A face made of β-strands poses a chemical problem: its nonpolar side chains lie among hydroxyl groups, and a binder must cover the former without leaving the latter short of hydrogen-bond partners. The site considered here, on the C-terminal cupin domain of a type II phosphomannose isomerase from the Parcubacteria group, also had acidic residues in its neighboring loops.

Target sequence: MEALEVRELPWGREEVLIKTDTVAVKLITVKPGQRNSLQRHARRAESWTILSDAGGTVHIDEAEMPAKEGAMFSVPVGALHRFTAPPDAEMKILEVWSGECDQNDIERLEDDYGRV

The starting binder was a nanobody of 122 residues: QVQLQESGGGSVQPGGSLTLSCAASGYTAFGLFMGWFRQAPGKENEGVAAINAVDGITTYADSVKGRFTISRDNAKDTVYLRMNSLKPEDTAIYYCASITYNRARRSVSLYWGQGTQVTVSS

Computed backbone of the complex, before any changes:
Amino acid sequence: MEALEVRELPWGREEVLIKTDTVAVKLITVKPGQRNSLQRHARRAESWTILSDAGGTVHIDEAEMPAKEGAMFSVPVGALHRFTAPPDAEMKILEVWSGECDQNDIERLEDDYGRV
Amino acid sequence: QVQLQESGGGSVQPGGSLTLSCAASGYTAFGLFMGWFRQAPGKENEGVAAINAVDGITTYADSVKGRFTISRDNAKDTVYLRMNSLKPEDTAIYYCASITYNRARRSVSLYWGQGTQVTVSS
């Protein structure tokens, strides 16, 4: 399978599989011990399916939950969210966007790499 | 190898209904993701509806919400798009897509169907 785009990030990698104005699908890889920014989106919702089996943590608003293989999470529009890989293994997530799929629709509240 | 085949397209008058089917063959896995997309003449692809294969959560484009319903048949490797209250702007080629995960190989695969035409006109 070939991704439409691959983005390398300080915490991992995004592979864009489908991208339209209303739906996007990405394969996310998070490096051991890393996490993406704490962020929210004004005009899209997301869903996550955990593909990896070594754990990690998902944060959505006030909830922190273990990232079990096959677990699913809904991220409503405006919800603060972040995922954190376990210290010794990658975390792999299928991420689906729904709503207005605009790469600039992001507010970062915390970022380990100074991108706020 | 998975193949997706759409069916159920055709011509209808405004206000009419159609149900599209997307049948998977060659491999039995429903994907992690099943979705319907459409492309109208002179326009970019638009995501129409999607369903998560595990928990059945659905999403819809605003333009079709309340009129279209995505569903799947647990036993037949088939996803459906029921389209009610059709409008001329729904005229397009409709494609289904599936994303599957092979746990043993830790790999993701994306499959597209060939498309089925829907035409809404007087």
């Amino acid at each position: 399978m070939e991704a439409l785009e691959v983005r390398e990030l300080p915490w991992g990698r995004e592979e864009v599989l489908i991208k339209t104005d209303t739906v996007a699908v990405k394969l996310i890889t998070v490096k051991p011990g890393q996490r993406n920014s704490l962020q929210r989106h004004a005009r899209r919702a997301e869903s996550w399916t955990i593909l990896s089996d070594a754990g990690g943590t998902v944060h959505i608003d006030e909830a922190e939950m273990p990232a079990k293989e096959g677990a699913m999470f809904s991220v409503p529009v405006g919800a603060l969210h972040r995922f954190t890989a376990p210290p010794d293994a990658e975390m792999k997530i299928l991420e689906v966007w729904s709503g207005e799929c605009d790469q600039n629709d992001i507010e970062r509240l915390e970022d380990d790499y100074g991108r706020v | 190898q998975v193949q997706l085949q759409e069916s159920g397209g055709g011509s209808v008058q405004p206000g009419g209904s159609l149900t599209l089917s997307c049948a998977a063959s060659g491999y039995t896995a429903f994907g992690l993701f099943m979705g319907w997309f459409r492309q109208a003449p002179g326009k970019e692809n638009e995501g129409v509806a999607a369903i998560n294969a595990v928990d059945g959560i659905t999403t819809y484009a605003d333009s079709v919400k309340g009129r279209f319903t995505i569903s799947r048949d647990n036993a037949k490797d088939t996803v459906y798009l029921r389209m009610n209250s059709l409008k001329p702007e729904d005229t397009a080629i409709y494609y289904c897509a599936s994303i599957t995960y092979n746990r043993a190989r830790r790999s993701v695969s994306l499959y597209w169907g060939q498309g089925t035409q829907v035409t809404v006109s007087s």

Numbering ran sequentially along each chain, not by an antibody scheme, and residues below belong to the binder unless assigned to the target. All structures and binding outcomes were computational estimates, and none was measured.

## Variant 1

Computationally, the binder carrying L32->N/R103->G/L110->F bound less favorably than the running best, which was the starting design. In CDR1, L32 had packed against target L51 and L94; asparagine hydrogen-bonded to target T49 but let go of target L51. In CDR3, glycine removed the salt bridge from R103 to target E69, and F110 kept target M1 and I18 while losing target L17. Any of these losses could have mattered.

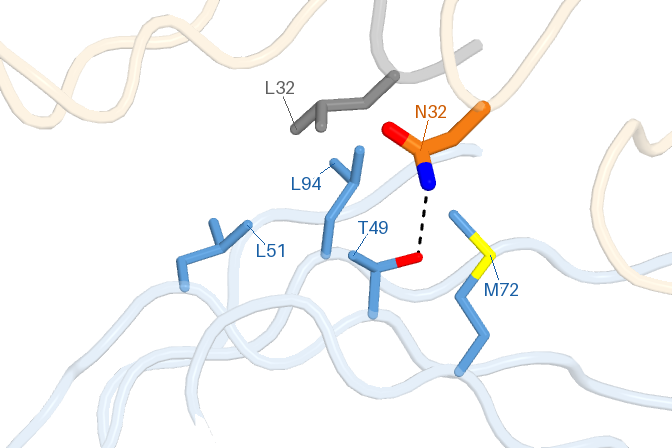
L32->N near target T49, L51, M72 and L94, with the old side chain gray, the new one orange and target residues blue. The close-ups each come from a single predicted structure, whose polar contacts are dashed; the description keeps to bonds found in a majority of the models.

## Variant 2

The predicted interaction between the target and the S109->A variant was essentially unaffected, and the mutation was not kept. Serine and alanine alike only grazed target M1 from this CDR3 position, so the hydroxyl probably contributed little.

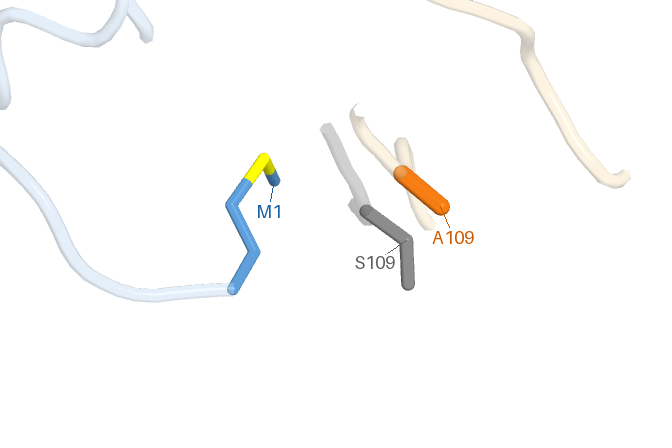
S109->A beside target M1.

## Variant 3

For F33->T, the computed binding outlook was negative. From CDR1, F33 had covered target I18, V23, V25 and V96, a nonpolar patch on the strands. Threonine made no lasting contact, and the binder shifted. This single mutation suggested that the patch needed a large hydrophobic partner.

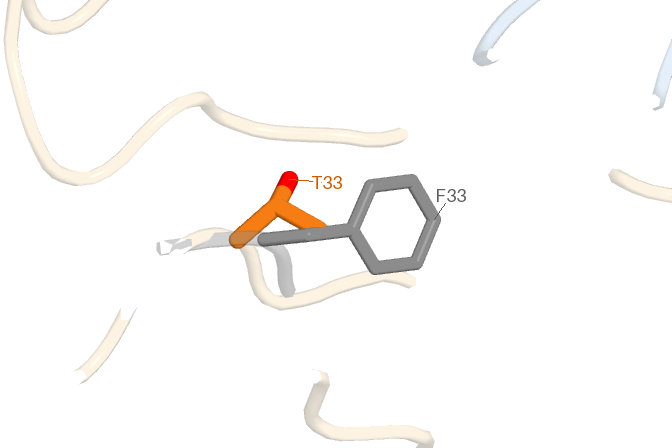
F33->T, with the old binder laid onto the new pose and no target residue near enough to draw.

## Variant 4

In modelled binding, the L32->K/R103->Y/L110->P variant underperformed the running best. K32 retained target L94 but lost target L51. Y103 lay against target E69 and G70 with no charge to form a salt bridge, and P110 reached only target M1. Both nonpolar coverage and charge pairing had been reduced, so the cause could not be singled out.

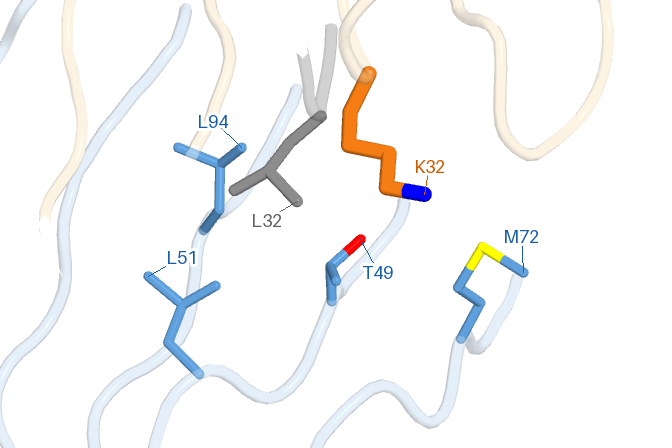
L32->K among target T49, L51, M72 and L94.

## Variant 5

The L32->Y/S109->L variant was predicted to bind less strongly than the running best. Tyrosine preserved the packing against target L51 and L94 and added target T49, while L109 merely brushed target M1, as serine had. The contacts did not explain the decline.

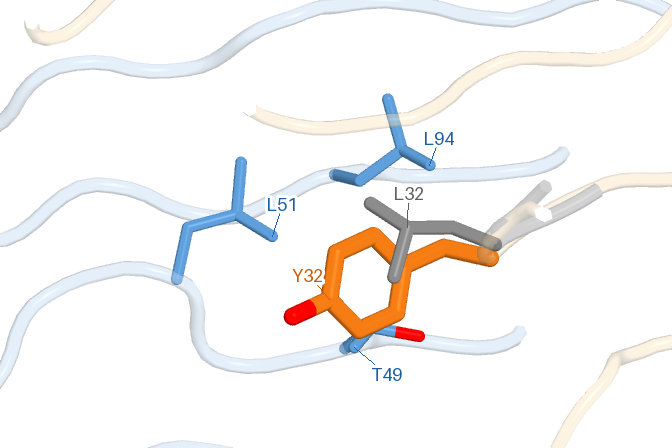
L32->Y with target T49, L51 and L94.

## Variant 6

Relative to the running best, Y101->N/L110->A was predicted to disfavor complex formation strongly. Y101 in CDR3 had rested on target L51 and hydrogen-bonded to its backbone, whereas asparagine scarcely reached it. A110 gave up leucine's packing against target M1, L17 and I18, and R106 lost its salt bridge to target D53. Shortening both side chains probably left CDR3 poorly anchored.

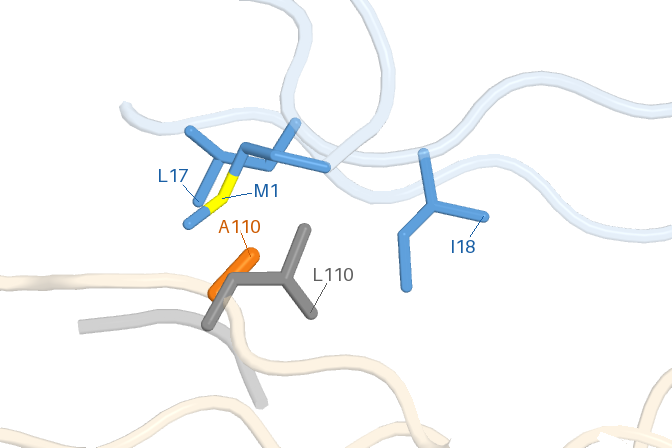
L110->A near target M1, L17 and I18.

## Variant 7

Computationally, the binder carrying A97->L bound comparably to the running best and was not adopted. At the base of CDR3, leucine turned a marginal contact with target I18 into real packing. However, I99 left target L94 and framework G47 lost a backbone hydrogen bond to target T22, so gains and losses may have cancelled.

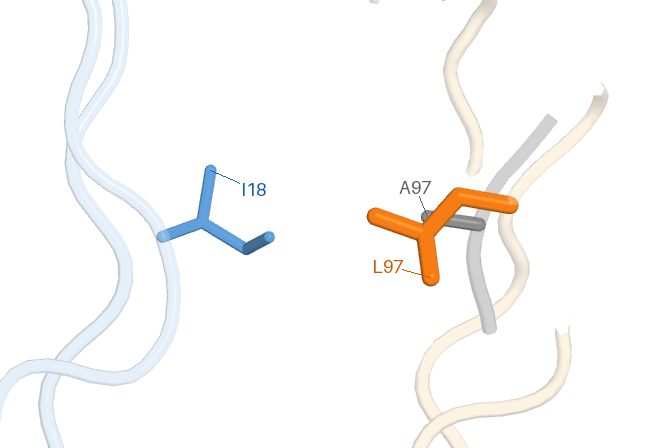
A97->L beside target I18.

## Variant 8

With L32->F/R103->K/L110->I, the predicted interaction suffered. I110 kept leucine's partners, and K103 formed salt bridges to both target D53 and E69, but F32 found no stable contact. R106 traded target D53 for target E90, and Y101 lost its hydrogen bond to the target backbone. Conserving charge and hydrophobic character had not conserved the interface.

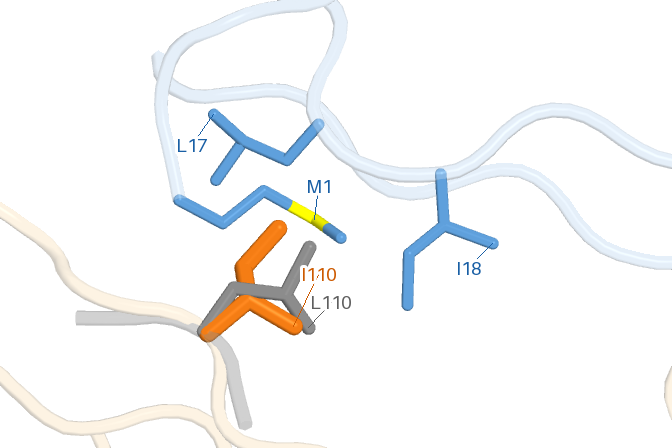
L110->I with target M1, L17 and I18.

## Variant 9

The computed binding outlook for F33->M/D55->Y/L110->A was strongly negative. M33 held target V25 and V96 but not target I18 or V23. A110 retained only target M1, adding a hydrogen bond between their backbones. In CDR2, Y55 packed against target A71 and M72, which apparently could not make up for thinner coverage of the nonpolar strands.

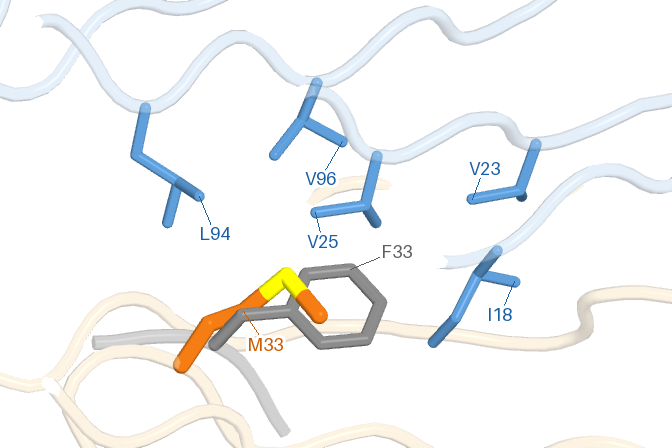
F33->M among target I18, V23, V25, L94 and V96.

## Variant 10

In predicted binding, the L32->R/F33->Y/T59->N variant fell far below the running best. It could not be placed reliably on the target, so its contacts were unknown. L32 and F33 had faced nonpolar side chains, and T59 in CDR2 had touched target S98. Bringing a charge and a hydroxyl to the nonpolar surface was one plausible cause.

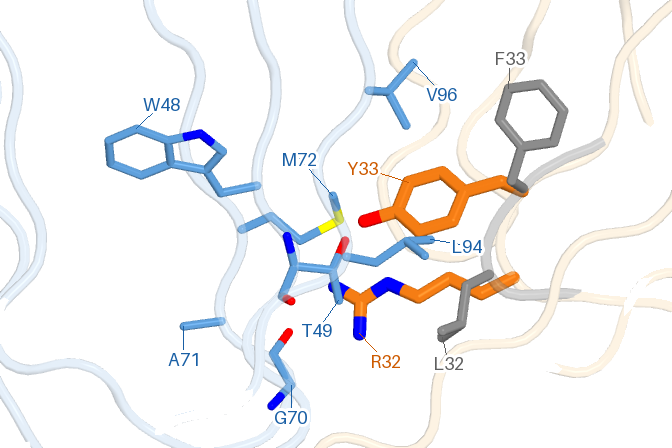
F33->Y and L32->R laid onto the earlier design's pose, near target residues including T49, M72, L94 and V96.

## Variant 11

The N52->Q variant was expected to bind more strongly than the running best, and it took that place. In CDR2, asparagine had hydrogen-bonded to target T49 and packed against target M72. Glutamine, longer by a methylene, instead bonded to target S47 and lay against target V96. The extra reach probably suited this mixed polar and nonpolar surface, even though Y101 lost its hydrogen bond to the backbone of target L51.

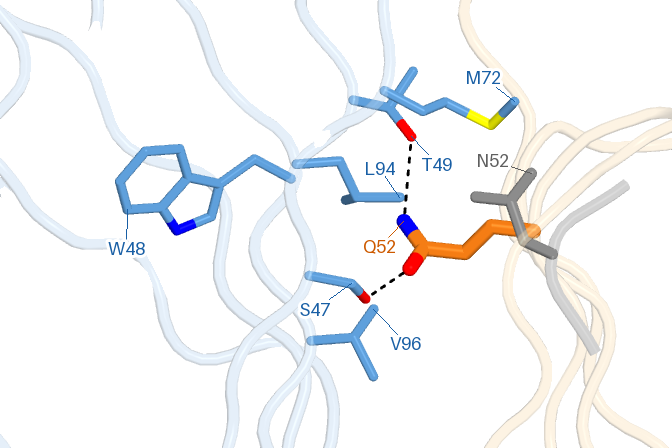
N52->Q with target S47, W48, T49, M72, L94 and V96.

## Variant 12

Relative to the running best, F30->I/I99->V/S109->A was predicted to favor complex formation, and all three mutations were carried forward with Q52. V99 in CDR3 kept target V25 and L94 but released target L17. Position 30 in CDR1 made no steady contact before or after, and A109 only skimmed target M1.

The binder shifted, bringing L32 onto target T49 and V54 onto target S47. Q52 gained a hydrogen bond to target S98, while the G47 backbone lost its bonds to target T20 and T22. The benefit may have come from this repositioning, but no one mutation could be credited.

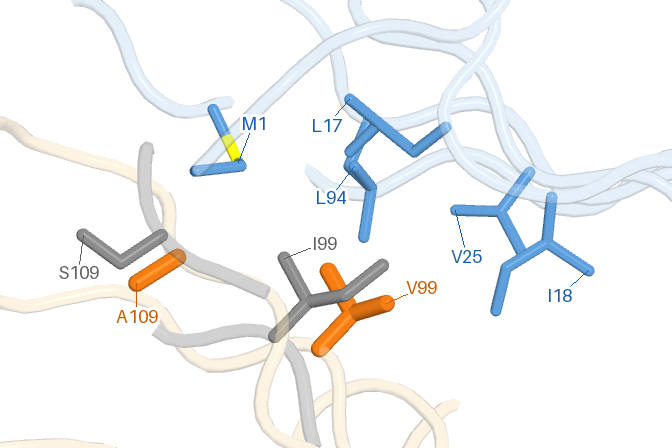
I99->V and S109->A near target M1, L17, I18, V25 and L94.

## Variant 13

Computationally, the binder carrying A53->L bound less favorably than the running best. Alanine in CDR2 had sat against target M72, but the larger leucine made no persistent contact. G47 regained its hydrogen bonds, while L32 lost target T49, F33 lost target I18 and Q52 lost target S98. The added bulk seemed to undo part of the new arrangement.

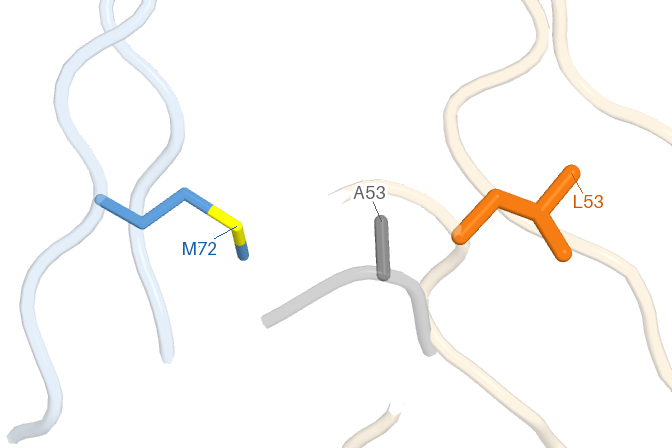
A53->L beside target M72.

## Variant 14

The modelled interaction between the target and the A53->L/I57->T variant suffered. L53 again lost target M72, with the same changes elsewhere. Also in CDR2, threonine gave up the faint contacts of I57 with target S47, S74 and S98. Because A53->L had been unfavorable alone, it may have accounted for this result too.

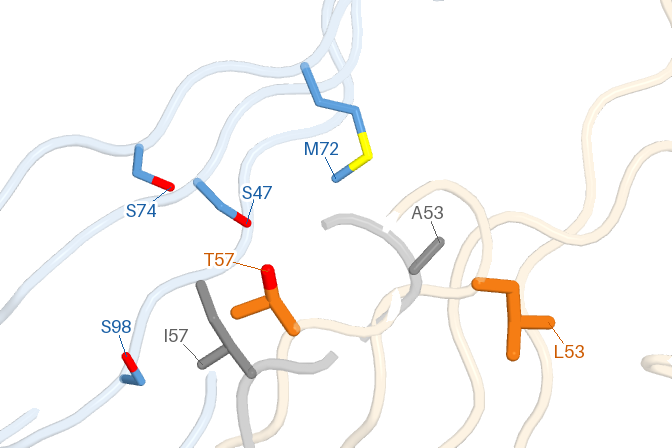
I57->T and A53->L with target S47, M72, S74 and S98.

## Variant 15

For D55->Q/I57->Y/V99->Y, the predicted binding outlook was strongly negative. Q55 exchanged a hydrogen bond with target S74 for one with target S47, and Y57 packed against target S47 and V96. Y99 abandoned target V25 and L94 and hydrogen-bonded to the backbone of target M1, E2 and A3. The binder moved, pulling F33 off target V23 and framework F37 off target T20. Tyrosine may have been too large for the space valine had filled.

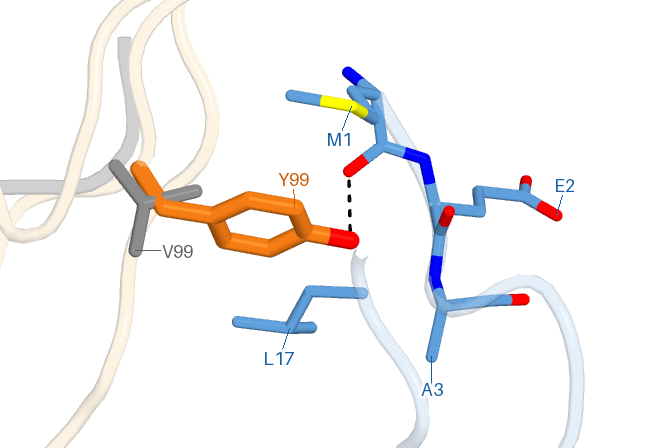
V99->Y near target M1, E2, A3 and L17, with the old binder laid onto the new pose.

## Variant 16

In computed binding, the F33->W/R103->H/L110->M variant underperformed the running best by a wide margin. W33 touched the same residues as phenylalanine, and M110 exchanged target M1 for target L17. H103 replaced the salt bridge to target E69 with a hydrogen bond, and Q52 lost its bond to target S98. Weaker charge pairing or crowding by the indole may have contributed, though the contacts hardly explained so large a drop.

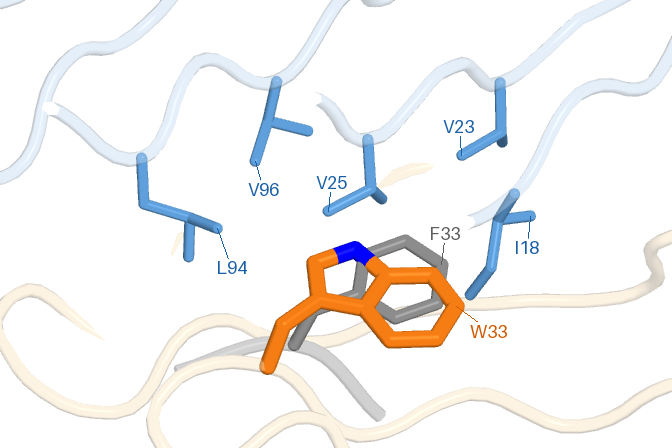
F33->W among target I18, V23, V25, L94 and V96.

## Variant 17

The I57->T/Y101->I variant was predicted to bind far less strongly than the running best, in which Y101 once more hydrogen-bonded to the backbone of target L51. Isoleucine still packed there but lacked that bond, and T57 made no steady contact. L32, F33 and Q52 also lost partners. As in variant 6, a large decline accompanied removal of the ring at 101, although neither variant isolated it.

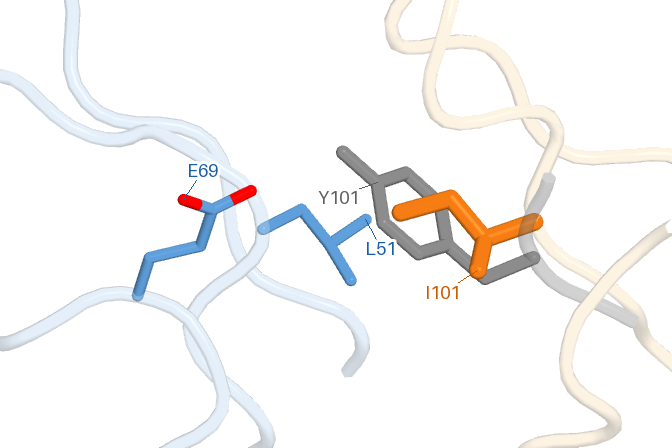
Y101->I beside target L51 and E69.

## Variant 18

Relative to the running best, Y101->W/S107->E was predicted to favor complex formation, and both mutations were kept. Tryptophan gave up tyrosine's hydrogen bond but spread across target T49, L51, E69 and G70. R106 now bonded to the backbone of target L51 and added a salt bridge to target E69. Position 107 in CDR3 made no lasting contact in either form, so the broader ring was the likelier cause, though an indirect effect of glutamate remained possible.

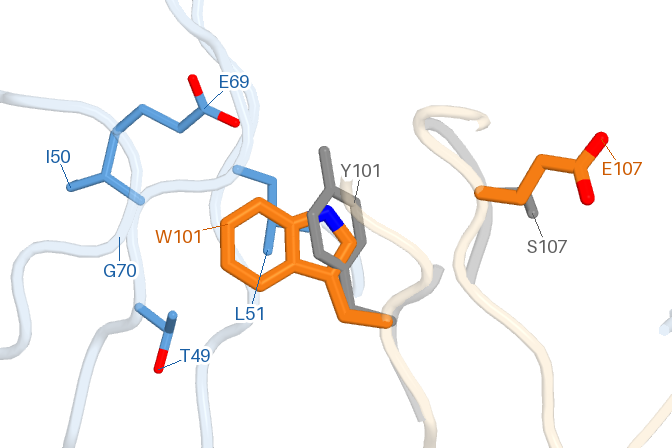
Y101->W and S107->E with target T49, I50, L51, E69 and G70.

## The resulting design

Variant 18 was the overall best, carrying F30->I/N52->Q/I99->V/Y101->W/S107->E/S109->A. It was predicted to bind far better than the starting design, with a confidently modelled interface.

Final sequence: QVQLQESGGGSVQPGGSLTLSCAASGYTAIGLFMGWFRQAPGKENEGVAAIQAVDGITTYADSVKGRFTISRDNAKDTVYLRMNSLKPEDTAIYYCASVTWNRARREVALYWGQGTQVTVSS

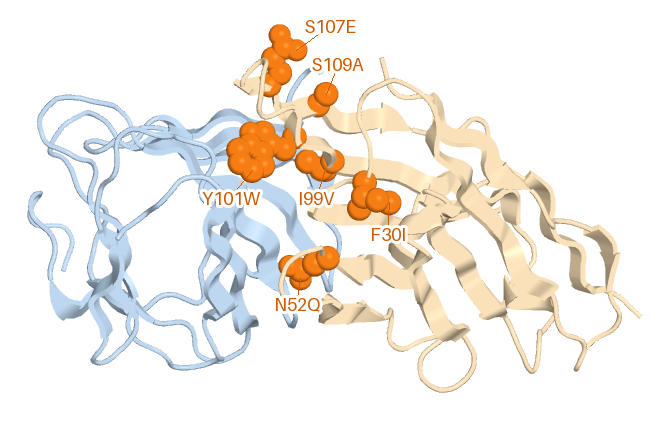
The final complex, with the target pale blue, the binder pale orange and side chains that differ from the start as orange spheres.

## What the target asked of a binder

The predictions favored hydrophobic side chains of fitting size over the strands: F33 on target I18, V23, V25 and V96, V99 on target V25 and L94, L32 on target T49 and L94, and L110 on target M1, L17 and I18. Framework F37 extended this cover to target T20. In CDR2, they favored glutamine at 52, reaching the hydroxyls of target S47 and S98, and a small residue at 53 against target M72. Toward the loops, they favored a broad aromatic ring at 101 over target L51, with positive R103 and R106 facing the acidic target E69 and D53.

The clearest mutations to avoid, each tested alone, were F33->T and A53->L. Variants that replaced L32, R103 or L110, removed the ring at 101 or put tyrosine at 99 also had poorer predicted binding, although other mutations always accompanied those changes.